Side-chain replacements in a minibinder against a Deinococcus CHRD domain-containing protein

A tryptophan, set among tyrosines and a phenylalanine on a surface of β-strands, marked the site on the target, a CHRD domain-containing protein from Deinococcus. The binder was a helical miniprotein of 93 residues. All structures and effects on binding were computed, and none was checked by experiment.

Target sequence: MQARTLILGVFSLILASCAQQVPAGTSGLFAKLQGSNVVPAVTTDAWGYANATLNGTDLNITGAFYRLSGKATSIELRQAKVGSNGGTVVCTLDIPEASREAKTGSFGKLCTAKDHGIQEDLVKTGNYYITVNTAANPAGEIRGQLGYE

Starting binder sequence: LEKEVEALEKMSEEQLEELLEKVFEAKKKGNPDAPMKKLRKMFRKAEKVYDKVKNEDDKLSEKVENIMDQIRALMNILGGDGAADAAAAAAAQ

Structure prediction before any mutation:
Amino acid sequence: MQARTLILGVFSLILASCAQQVPAGTSGLFAKLQGSNVVPAVTTDAWGYANATLNGTDLNITGAFYRLSGKATSIELRQAKVGSNGGTVVCTLDIPEASREAKTGSFGKLCTAKDHGIQEDLVKTGNYYITVNTAANPAGEIRGQLGYE
Amino acid sequence: LEKEVEALEKMSEEQLEELLEKVFEAKKKGNPDAPMKKLRKMFRKAEKVYDKVKNEDDKLSEKVENIMDQIRALMNILGGDGAADAAAAAAAQ
Repeated sequence: MQARTLILGVFSLILASCAQQVPAGTSGLFAKLQGSNVVPAVTTDAWGYANATLNGTDLNITGAFYRLSGKATSIELRQAKVGSNGGTVVCTLDIPEASREAKTGSFGKLCTAKDHGIQEDLVKTGNYYITVNTAANPAGEIRGQLGYE
Repeated sequence: LEKEVEALEKMSEEQLEELLEKVFEAKKKGNPDAPMKKLRKMFRKAEKVYDKVKNEDDKLSEKVENIMDQIRALMNILGGDGAADAAAAAAAQ
């Protein structure tokens, strides 16, 4: 109902307060999720994308995945440079009920600094990535770094 | 209704896959108008299906909401605050 309108309401003036940490003229982060970005690379028909808004050290993430080999077993935010794997999960992203058993679906979460130890400078320099894990690929089927380009 | 949602799911996935690279290219070039117009058209189509299912079937409603969220996420990548402002202006008229 209204929560769905609030997502359309990126238009919500609450998100306009992104200007607190991101200069005027929005600087949303985004990722393209691909098997070729996994380390080592995964051959898959799956793909996806994410967008994120950084407010201070709070990171609001939303995204989609398509044509996974099986249901997502987890979707994680991890810290590592491109080409390297992160050791620990920074934030486990939520998968809505309609997407939990599906090969195509949505995900999202507000990952707060208090709960997840997110470091603003590392976000801004592309040192966080999203990975969608499946039973066939428990270390990730598709992956992408969050960045401004 | 179920077949209509299934058709929307398939069409939206195909269109979003085709649009993904165009959205990123348009953002980089600062040239968002064409892909944004397509995304708005897709969103309006999804809204029409949502209106049919929202009081009839909660499971189908959630599926259409997820499709609308998927479209919205690309709109946000493409336009940021400007896309939100443009959507607000269109809705107000």

At the start, binder helix 2 lay across the target's Phe30, Trp47, Tyr49 and Tyr66 and formed salt bridges with its Lys32 and Arg67. Helix 4 reached from the target loop around Ala98 to the strand bearing Tyr49 and Asn51. Each step made replacements in the template, the best binder so far, and was judged against it.

Step 1 made Lys10→Asn/Leu20→Ala. Lys10 had no stable contact, while Leu20 in helix 2 rested against the target's Trp47 and Tyr49. The result was a large predicted gain, and it became the template. Ala20 touched the same rings in a shifted pose, where binder Glu17 gained a hydrogen bond to target Trp47, although binder Glu13 and Glu21 lost their salt bridges. The smaller side chain may have let the helix settle better on the aromatic surface, but its effect was not separated from that of Asn10.

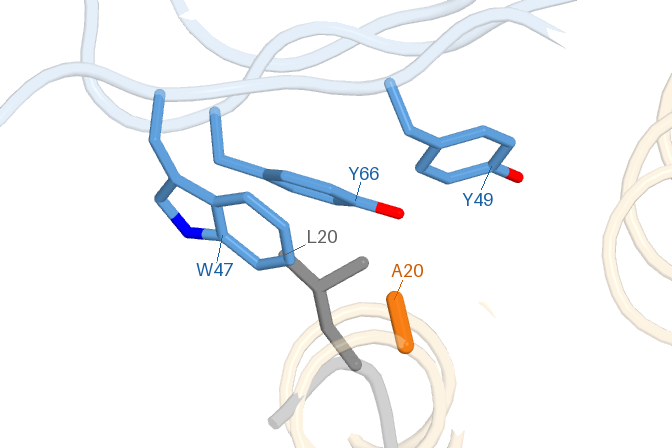
Leu20→Ala is shown with the old side chain in gray, the new one in orange and the target's Trp47, Tyr49 and Tyr66 in blue. Each close-up shows one of several predicted models, with close polar atoms joined by dashes; only those that persist from model to model count as bonds in the text.

Step 2 tried Phe24→Leu/Lys27→Leu/Asp51→Phe. Phe24 had contacted the target's Phe30, Lys32, Trp47 and Tyr49, Lys27 had leaned on the same Phe30, and Asp51 lay off the interface. By the model, this variant was far less likely to bind. Leu24 retained only Trp47 and Tyr49, and neither Leu27 nor Phe51 engaged the target. Uncovering target Phe30 was a plausible cause, since leucine lacks the broad face of a ring.

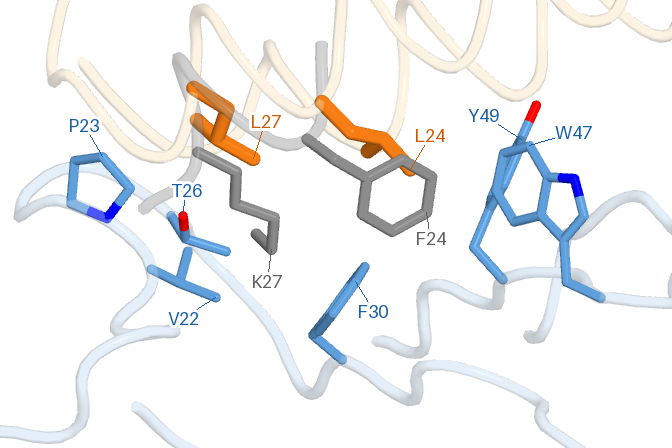
Phe24→Leu/Lys27→Leu is shown near the target's Phe30, Trp47 and Tyr49.

Step 3 combined Glu17→Gly/Lys54→Leu/Ile77→Met. Glu17 had hydrogen-bonded to the target's Trp47, touched its Tyr66 and paired with its Arg67. Ile77 had lain against target Phe30, Tyr49 and Asn51, and Lys54 had no partner. A large predicted loss followed, and the binder could not be placed reliably. Glycine removes the carboxylate and tends to weaken helices, making position 17 the likeliest cause, though not a proven one.

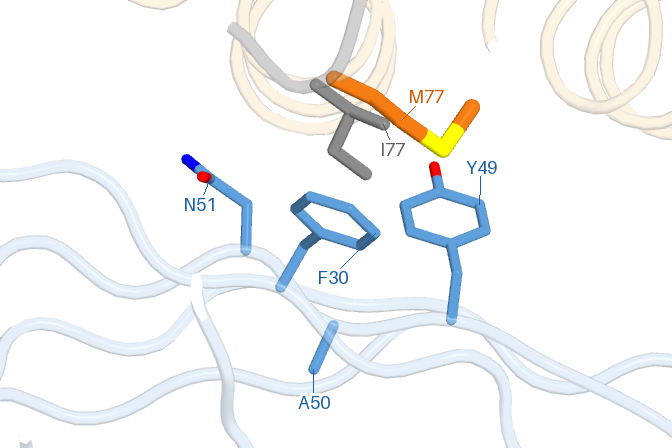
Ile77→Met is overlaid on the earlier pose beside the target's Phe30, Tyr49 and Asn51.

Step 4 introduced Glu21→Lys/Asp51→Lys/Ile77→Tyr. Glu21 had touched target Trp47, Ile77 occupied the patch around target Phe30, and Asp51 made no contact. The combination was expected to reduce affinity sharply. Lys21 still met Trp47 but brought a positive charge near target Arg67, while Tyr77 contacted target Phe30 and Glu149. Charge repulsion offered an explanation, and the tyrosine could not be judged separately.

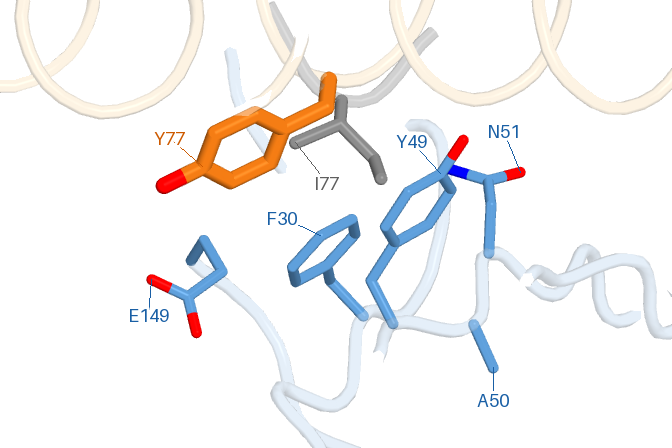
Ile77→Tyr is shown with the target's Phe30, Tyr49, Asn51 and Glu149.

Step 5 made Asp33→Gly/Gln70→Ile/Ile77→Tyr. Asp33 lay off the interface, Gln70 in helix 4 had touched target Ser106, and Ile77 had met target Phe30, Tyr49 and Asn51. This set was expected to enhance affinity greatly and was carried forward as the template. Ile70 settled against target Thr104 and Gly105, Tyr77 lay on Phe30 and Asn51, and binder Glu13 gained a hydrogen bond to Thr104 as the pose moved. A branched nonpolar side chain may have suited the shallow surface at the target's glycine. Tyr77 had now appeared in both a loss and a gain, suggesting that the accompanying replacements made the difference.

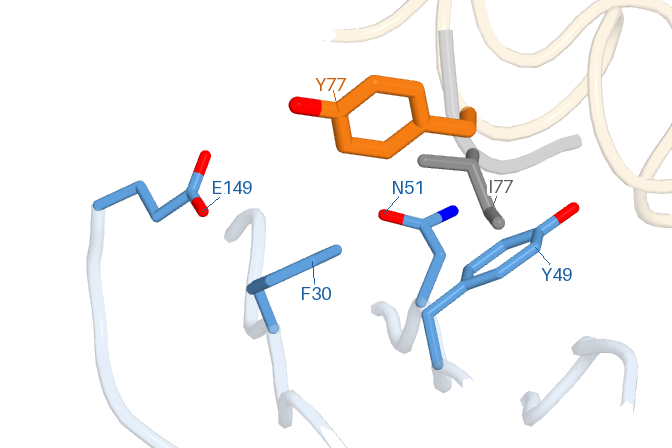
Ile77→Tyr is shown in the new pose with the target's Phe30, Tyr49, Asn51 and Glu149.

Step 6 tested Asn66→His/Ala86→Leu. Binder Asn66 had touched the target's Ala98 and hydrogen-bonded to its Ser99 and Thr104 backbone, while Ala86 in helix 5 sat against target Thr62. The pair was predicted to be very harmful. His66 bonded to the backbone of Ala98 and Thr104 but not to Ser99, and Leu86 lost Thr62. Either larger side chain may have fitted poorly where a compact one had sat.

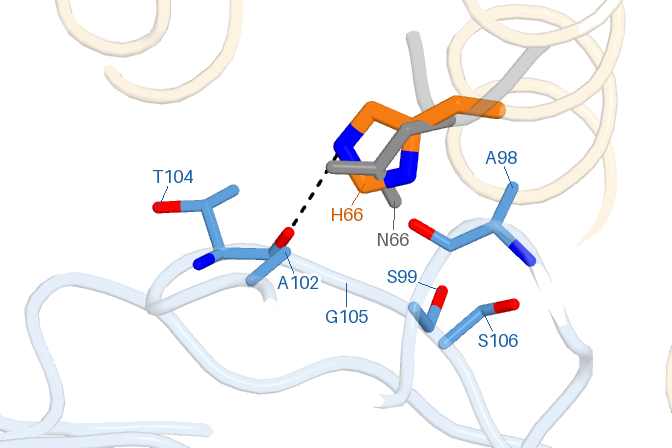
Asn66→His is shown among the target's Ala98, Ser99 and Thr104.

Step 7 made Asp69→Asn/Asn76→Ser in helix 4. Asp69 had rested on target Pro96, and Asn76 had grazed target Asn51 and Thr62. Predicted binding was essentially unchanged, and the template was kept. Both new residues made only glancing contacts, suggesting that neither the charge at 69 nor the amide at 76 was essential.

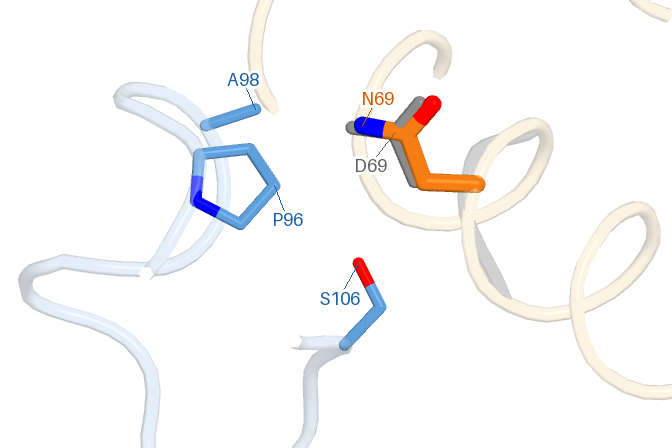
Asp69→Asn is shown beside the target's Pro96, Ala98 and Ser106.

Step 8 applied Gln15→Asp/Lys37→Arg/Asp58→Pro to residues without lasting target contacts. These replacements were predicted to be harmless but were not adopted. The new residues also stayed clear of the target, which probably explained their lack of effect.

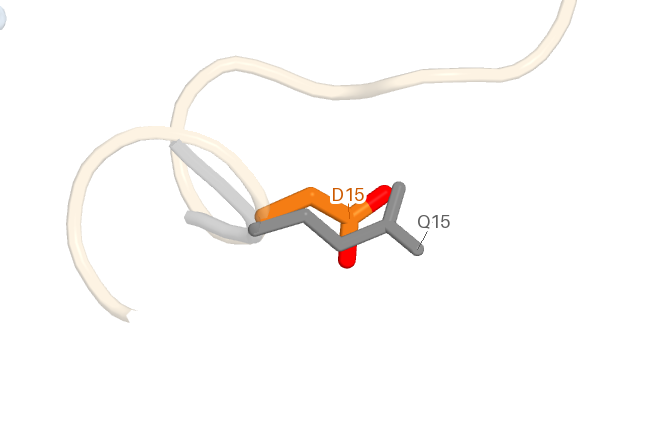
Gln15→Asp is shown with no target residue near enough to draw.

Step 9 tried Leu74→Val/Asn76→Gln/Ala84→Gly. Leu74 had packed against target Tyr49 and bonded to it through the backbone. Asn76 had brushed target Asn51 and Thr62, and Ala84 target Asn60. The model made this variant much less likely to bind. Gln76 gained a hydrogen bond to Thr62, but Val74 lacked the bond to Tyr49, and binder Glu17 lost its bond to target Trp47. The shorter, β-branched valine may have reseated the binder, although glycine could also have loosened helix 5.

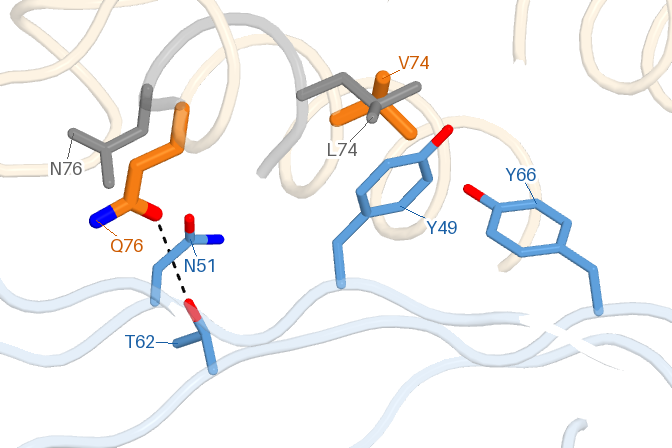
Leu74→Val/Asn76→Gln is shown with the target's Tyr49, Asn51, Thr62 and Tyr66.

Step 10 paired Glu17→Ala/Ile70→Phe. Glu17 had engaged target Trp47, Tyr66 and Arg67, and Ile70 had covered target Thr104 and Gly105. The predicted loss was large, and no dependable pose emerged. Because alanine favors helices, the echo of step 3 pointed to the missing glutamate side chain, though a bulky ring at 70 might also have crowded the strand.

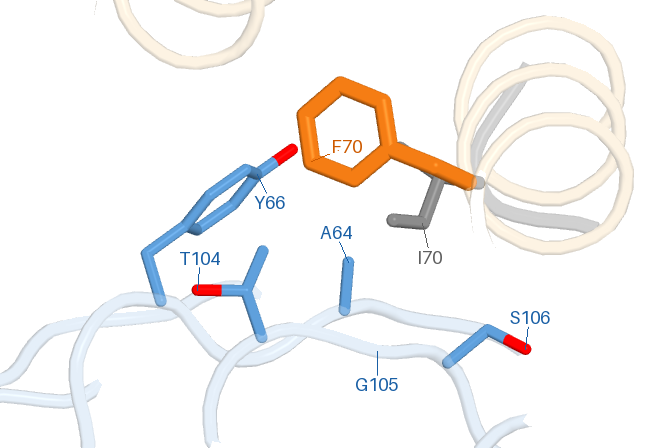
Ile70→Phe is overlaid on the earlier pose near the target's Tyr66, Thr104 and Gly105.

Step 11 made Gln15→Asp/Asp81→Glu, in helix 2 and a loop, where neither old residue held on to the target. The effect was predicted to be neutral, and the template stood. Asp15 remained free and Glu81 just reached target Thr53, apparently too lightly to matter.

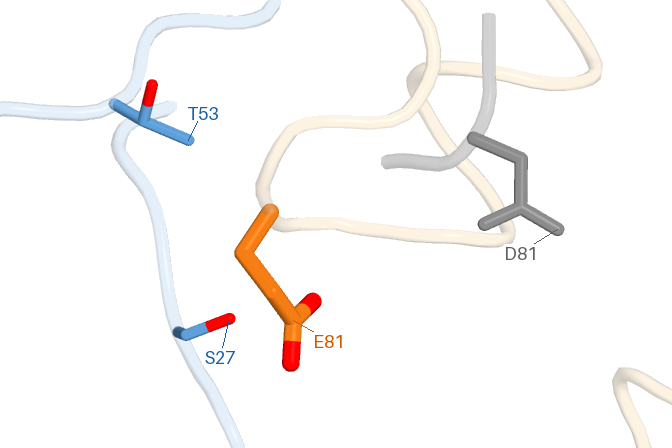
Asp81→Glu is shown near the target's Ser27 and Thr53.

Step 12 introduced Leu8→Phe/Leu16→Gln/Lys41→Asn. Of these, only Leu16 had approached the target, skimming its Tyr66 and Thr104. The variant was about as likely to bind, by the model, and was set aside. Gln16 kept the same light contacts despite a shift in pose, so this edge position seemed not to require a hydrophobic residue.

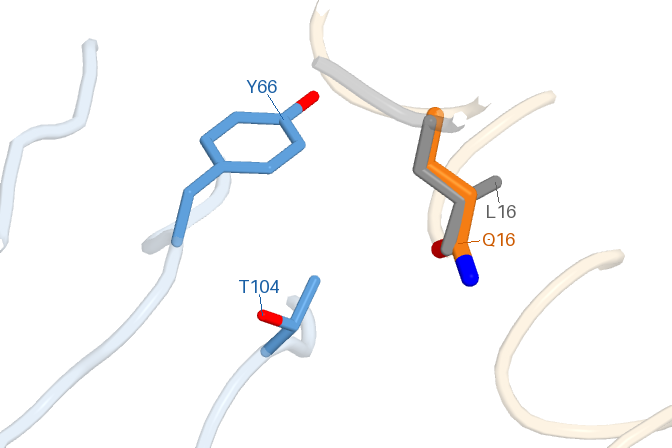
Leu16→Gln is shown beside the target's Tyr66 and Thr104.

Step 13 combined Glu13→Tyr/Ala73→Ile/Gln93→Trp. Glu13 had touched target Arg67 and hydrogen-bonded to Thr104, Ala73 had sat over target Gly63 with a backbone bond to Tyr49, and the terminal Gln93 had met target Pro96. Affinity was expected to fall steeply. Tyr13 touched Thr104 without bonding, Ile73 spread onto target Thr62 but lost its backbone bond, and Trp93 found no partner. Binder Glu65 and Asn66 also left target Ala98, so added bulk at 73 may have displaced helix 4.

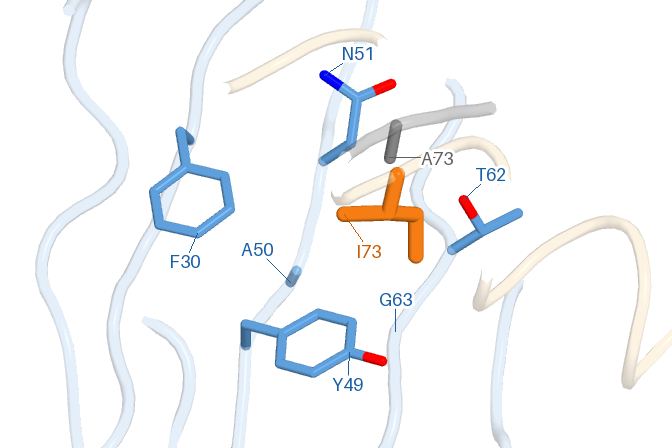
Ala73→Ile is shown against the target's Tyr49, Thr62 and Gly63.

Step 14 tested Asp69→Glu/Leu74→Val/Ala87→Gly. The old residues had contacted the target's Pro96, Tyr49 and, faintly, Asn60, respectively. This set was predicted to be strongly harmful. Glu69 only grazed target Ser106, and Gly87 made no contact. As in step 9, the hydrogen bonds from binder positions 74 and 17 to target Tyr49 and Trp47 disappeared. The repetition implicated valine, although both steps also put a glycine in helix 5.

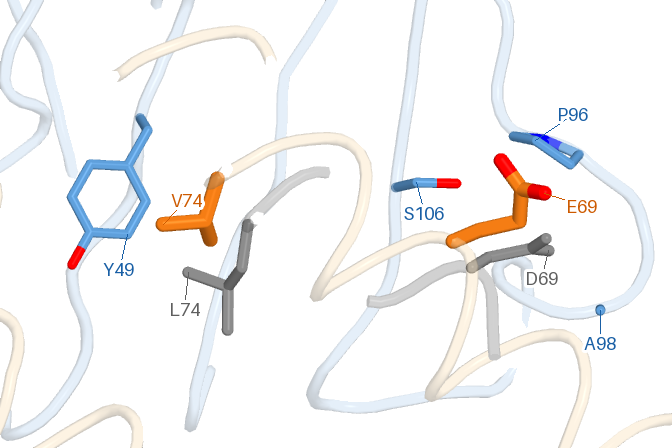
Asp69→Glu/Leu74→Val is shown with the target's Tyr49, Pro96, Ala98 and Ser106.

Step 15 made Glu13→Ile/Asp69→Glu, where Glu13 had engaged target Arg67 and Thr104 and Asp69 had met target Pro96. The outcome was a predicted loss, clear but smaller than in the preceding step. Ile13 touched Thr104 but could not hydrogen-bond through its side chain, Glu69 left Pro96, and binder Glu62 moved near the like-charged target Glu97. Any of these changes could have contributed, and a salt bridge from binder Glu21 to target Lys32 apparently did not compensate.

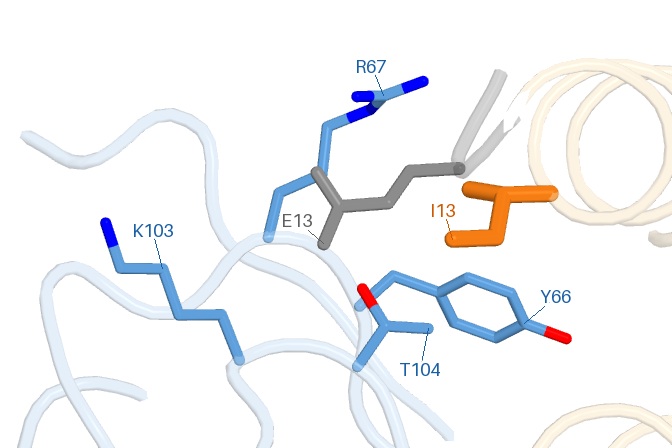
Glu13→Ile is shown near the target's Tyr66, Arg67 and Thr104.

Step 16 tried Glu13→Asp/Asn76→Ser/Ala92→Glu. Glu13 had spanned target Arg67 and Thr104, Asn76 had lightly met target Asn51 and Thr62, and Ala92 was free. The replacements were predicted to be harmless, and the template was retained. Asp13 preserved both the Arg67 contact and the Thr104 hydrogen bond, while Ser76 bonded to Thr62. A carboxylate at 13 thus seemed to matter more than side-chain length.

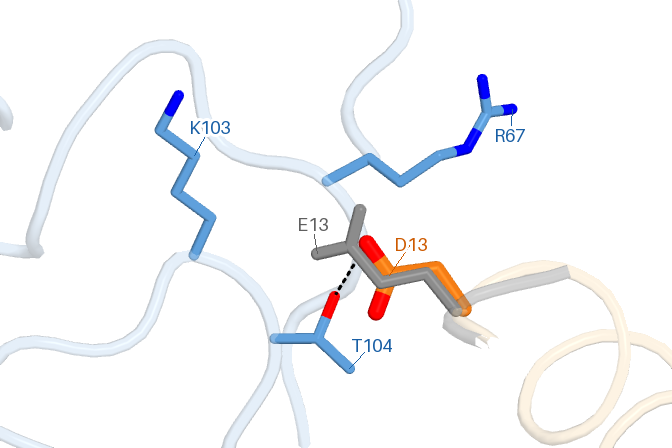
Glu13→Asp is shown with the target's Arg67, Lys103 and Thr104.

Step 17 introduced Leu16→Ala/Ala90→Ser/Gln93→Leu. Leu16 had skimmed target Tyr66 and Thr104, Ala90 had no partner, and Gln93 had rested on target Pro96. A large loss was predicted. Ala16 lay against Tyr66 in an altered pose, Leu93 left Pro96, and binder Glu17 lost its bond to target Trp47. A small residue at 16 may have let helix 2 tilt, but the contacts did not single out a cause.

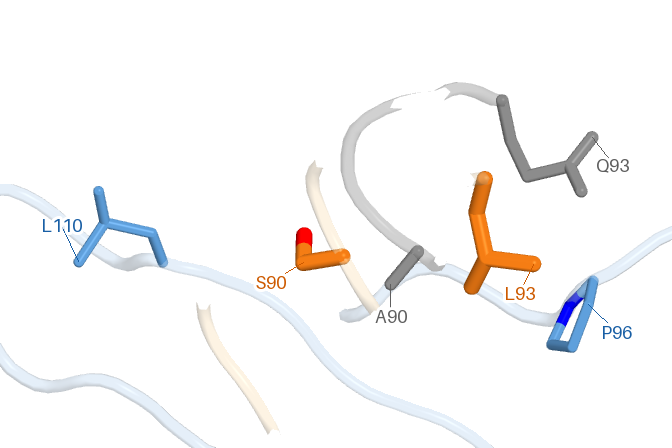
Ala90→Ser/Gln93→Leu is shown near the target's Pro96 and Leu110.

The best design overall came from step 5 and carried Lys10→Asn/Leu20→Ala/Asp33→Gly/Gln70→Ile/Ile77→Tyr. Its interface was modeled with confidence, and it was predicted to be far more likely to bind than the starting design.

Final binder sequence: LEKEVEALENMSEEQLEELAEKVFEAKKKGNPGAPMKKLRKMFRKAEKVYDKVKNEDDKLSEKVENIMDIIRALMNYLGGDGAADAAAAAAAQ

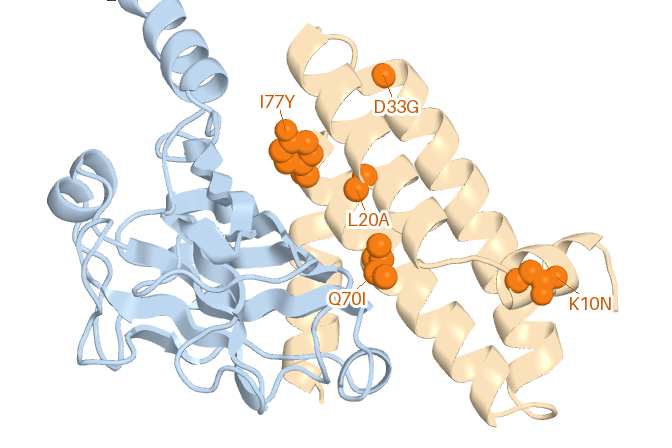
The whole final complex is shown with the target in pale blue, the binder in pale orange and the side chains that differ from the start as orange spheres.

The predictions favored an interface carried by binder helices 2 and 4, although every preference was inferred from replacements made in groups. On helix 2, they favored Glu17 to bond with the target's Trp47 and Arg67, and either acidic residue at 13 to bond with its Thr104. A small alanine at 20 suited target Trp47, and an aromatic Phe24 spanned that ring and the target's Phe30 and Tyr49. On helix 4, they favored a compact, polar Asn66 by target Ser99, a nonpolar Ile70 over target Thr104 and Gly105, and a small Ala73 with Leu74 at target Tyr49. Tyr77 was accommodated against target Phe30 and Asn51.

The predictions argued against removing the carboxylate at binder position 13 or 17, placing a positive charge at 21, shrinking 24 or 74, or enlarging 66, 73 or 86. Phenylalanine at 70, alanine at 16, glycine in helix 5 and hydrophobic replacements of Gln93 also appeared only in predicted losses. Asparagine at 69, serine at 76 and several replacements away from the interface were tolerated, with no predicted gain.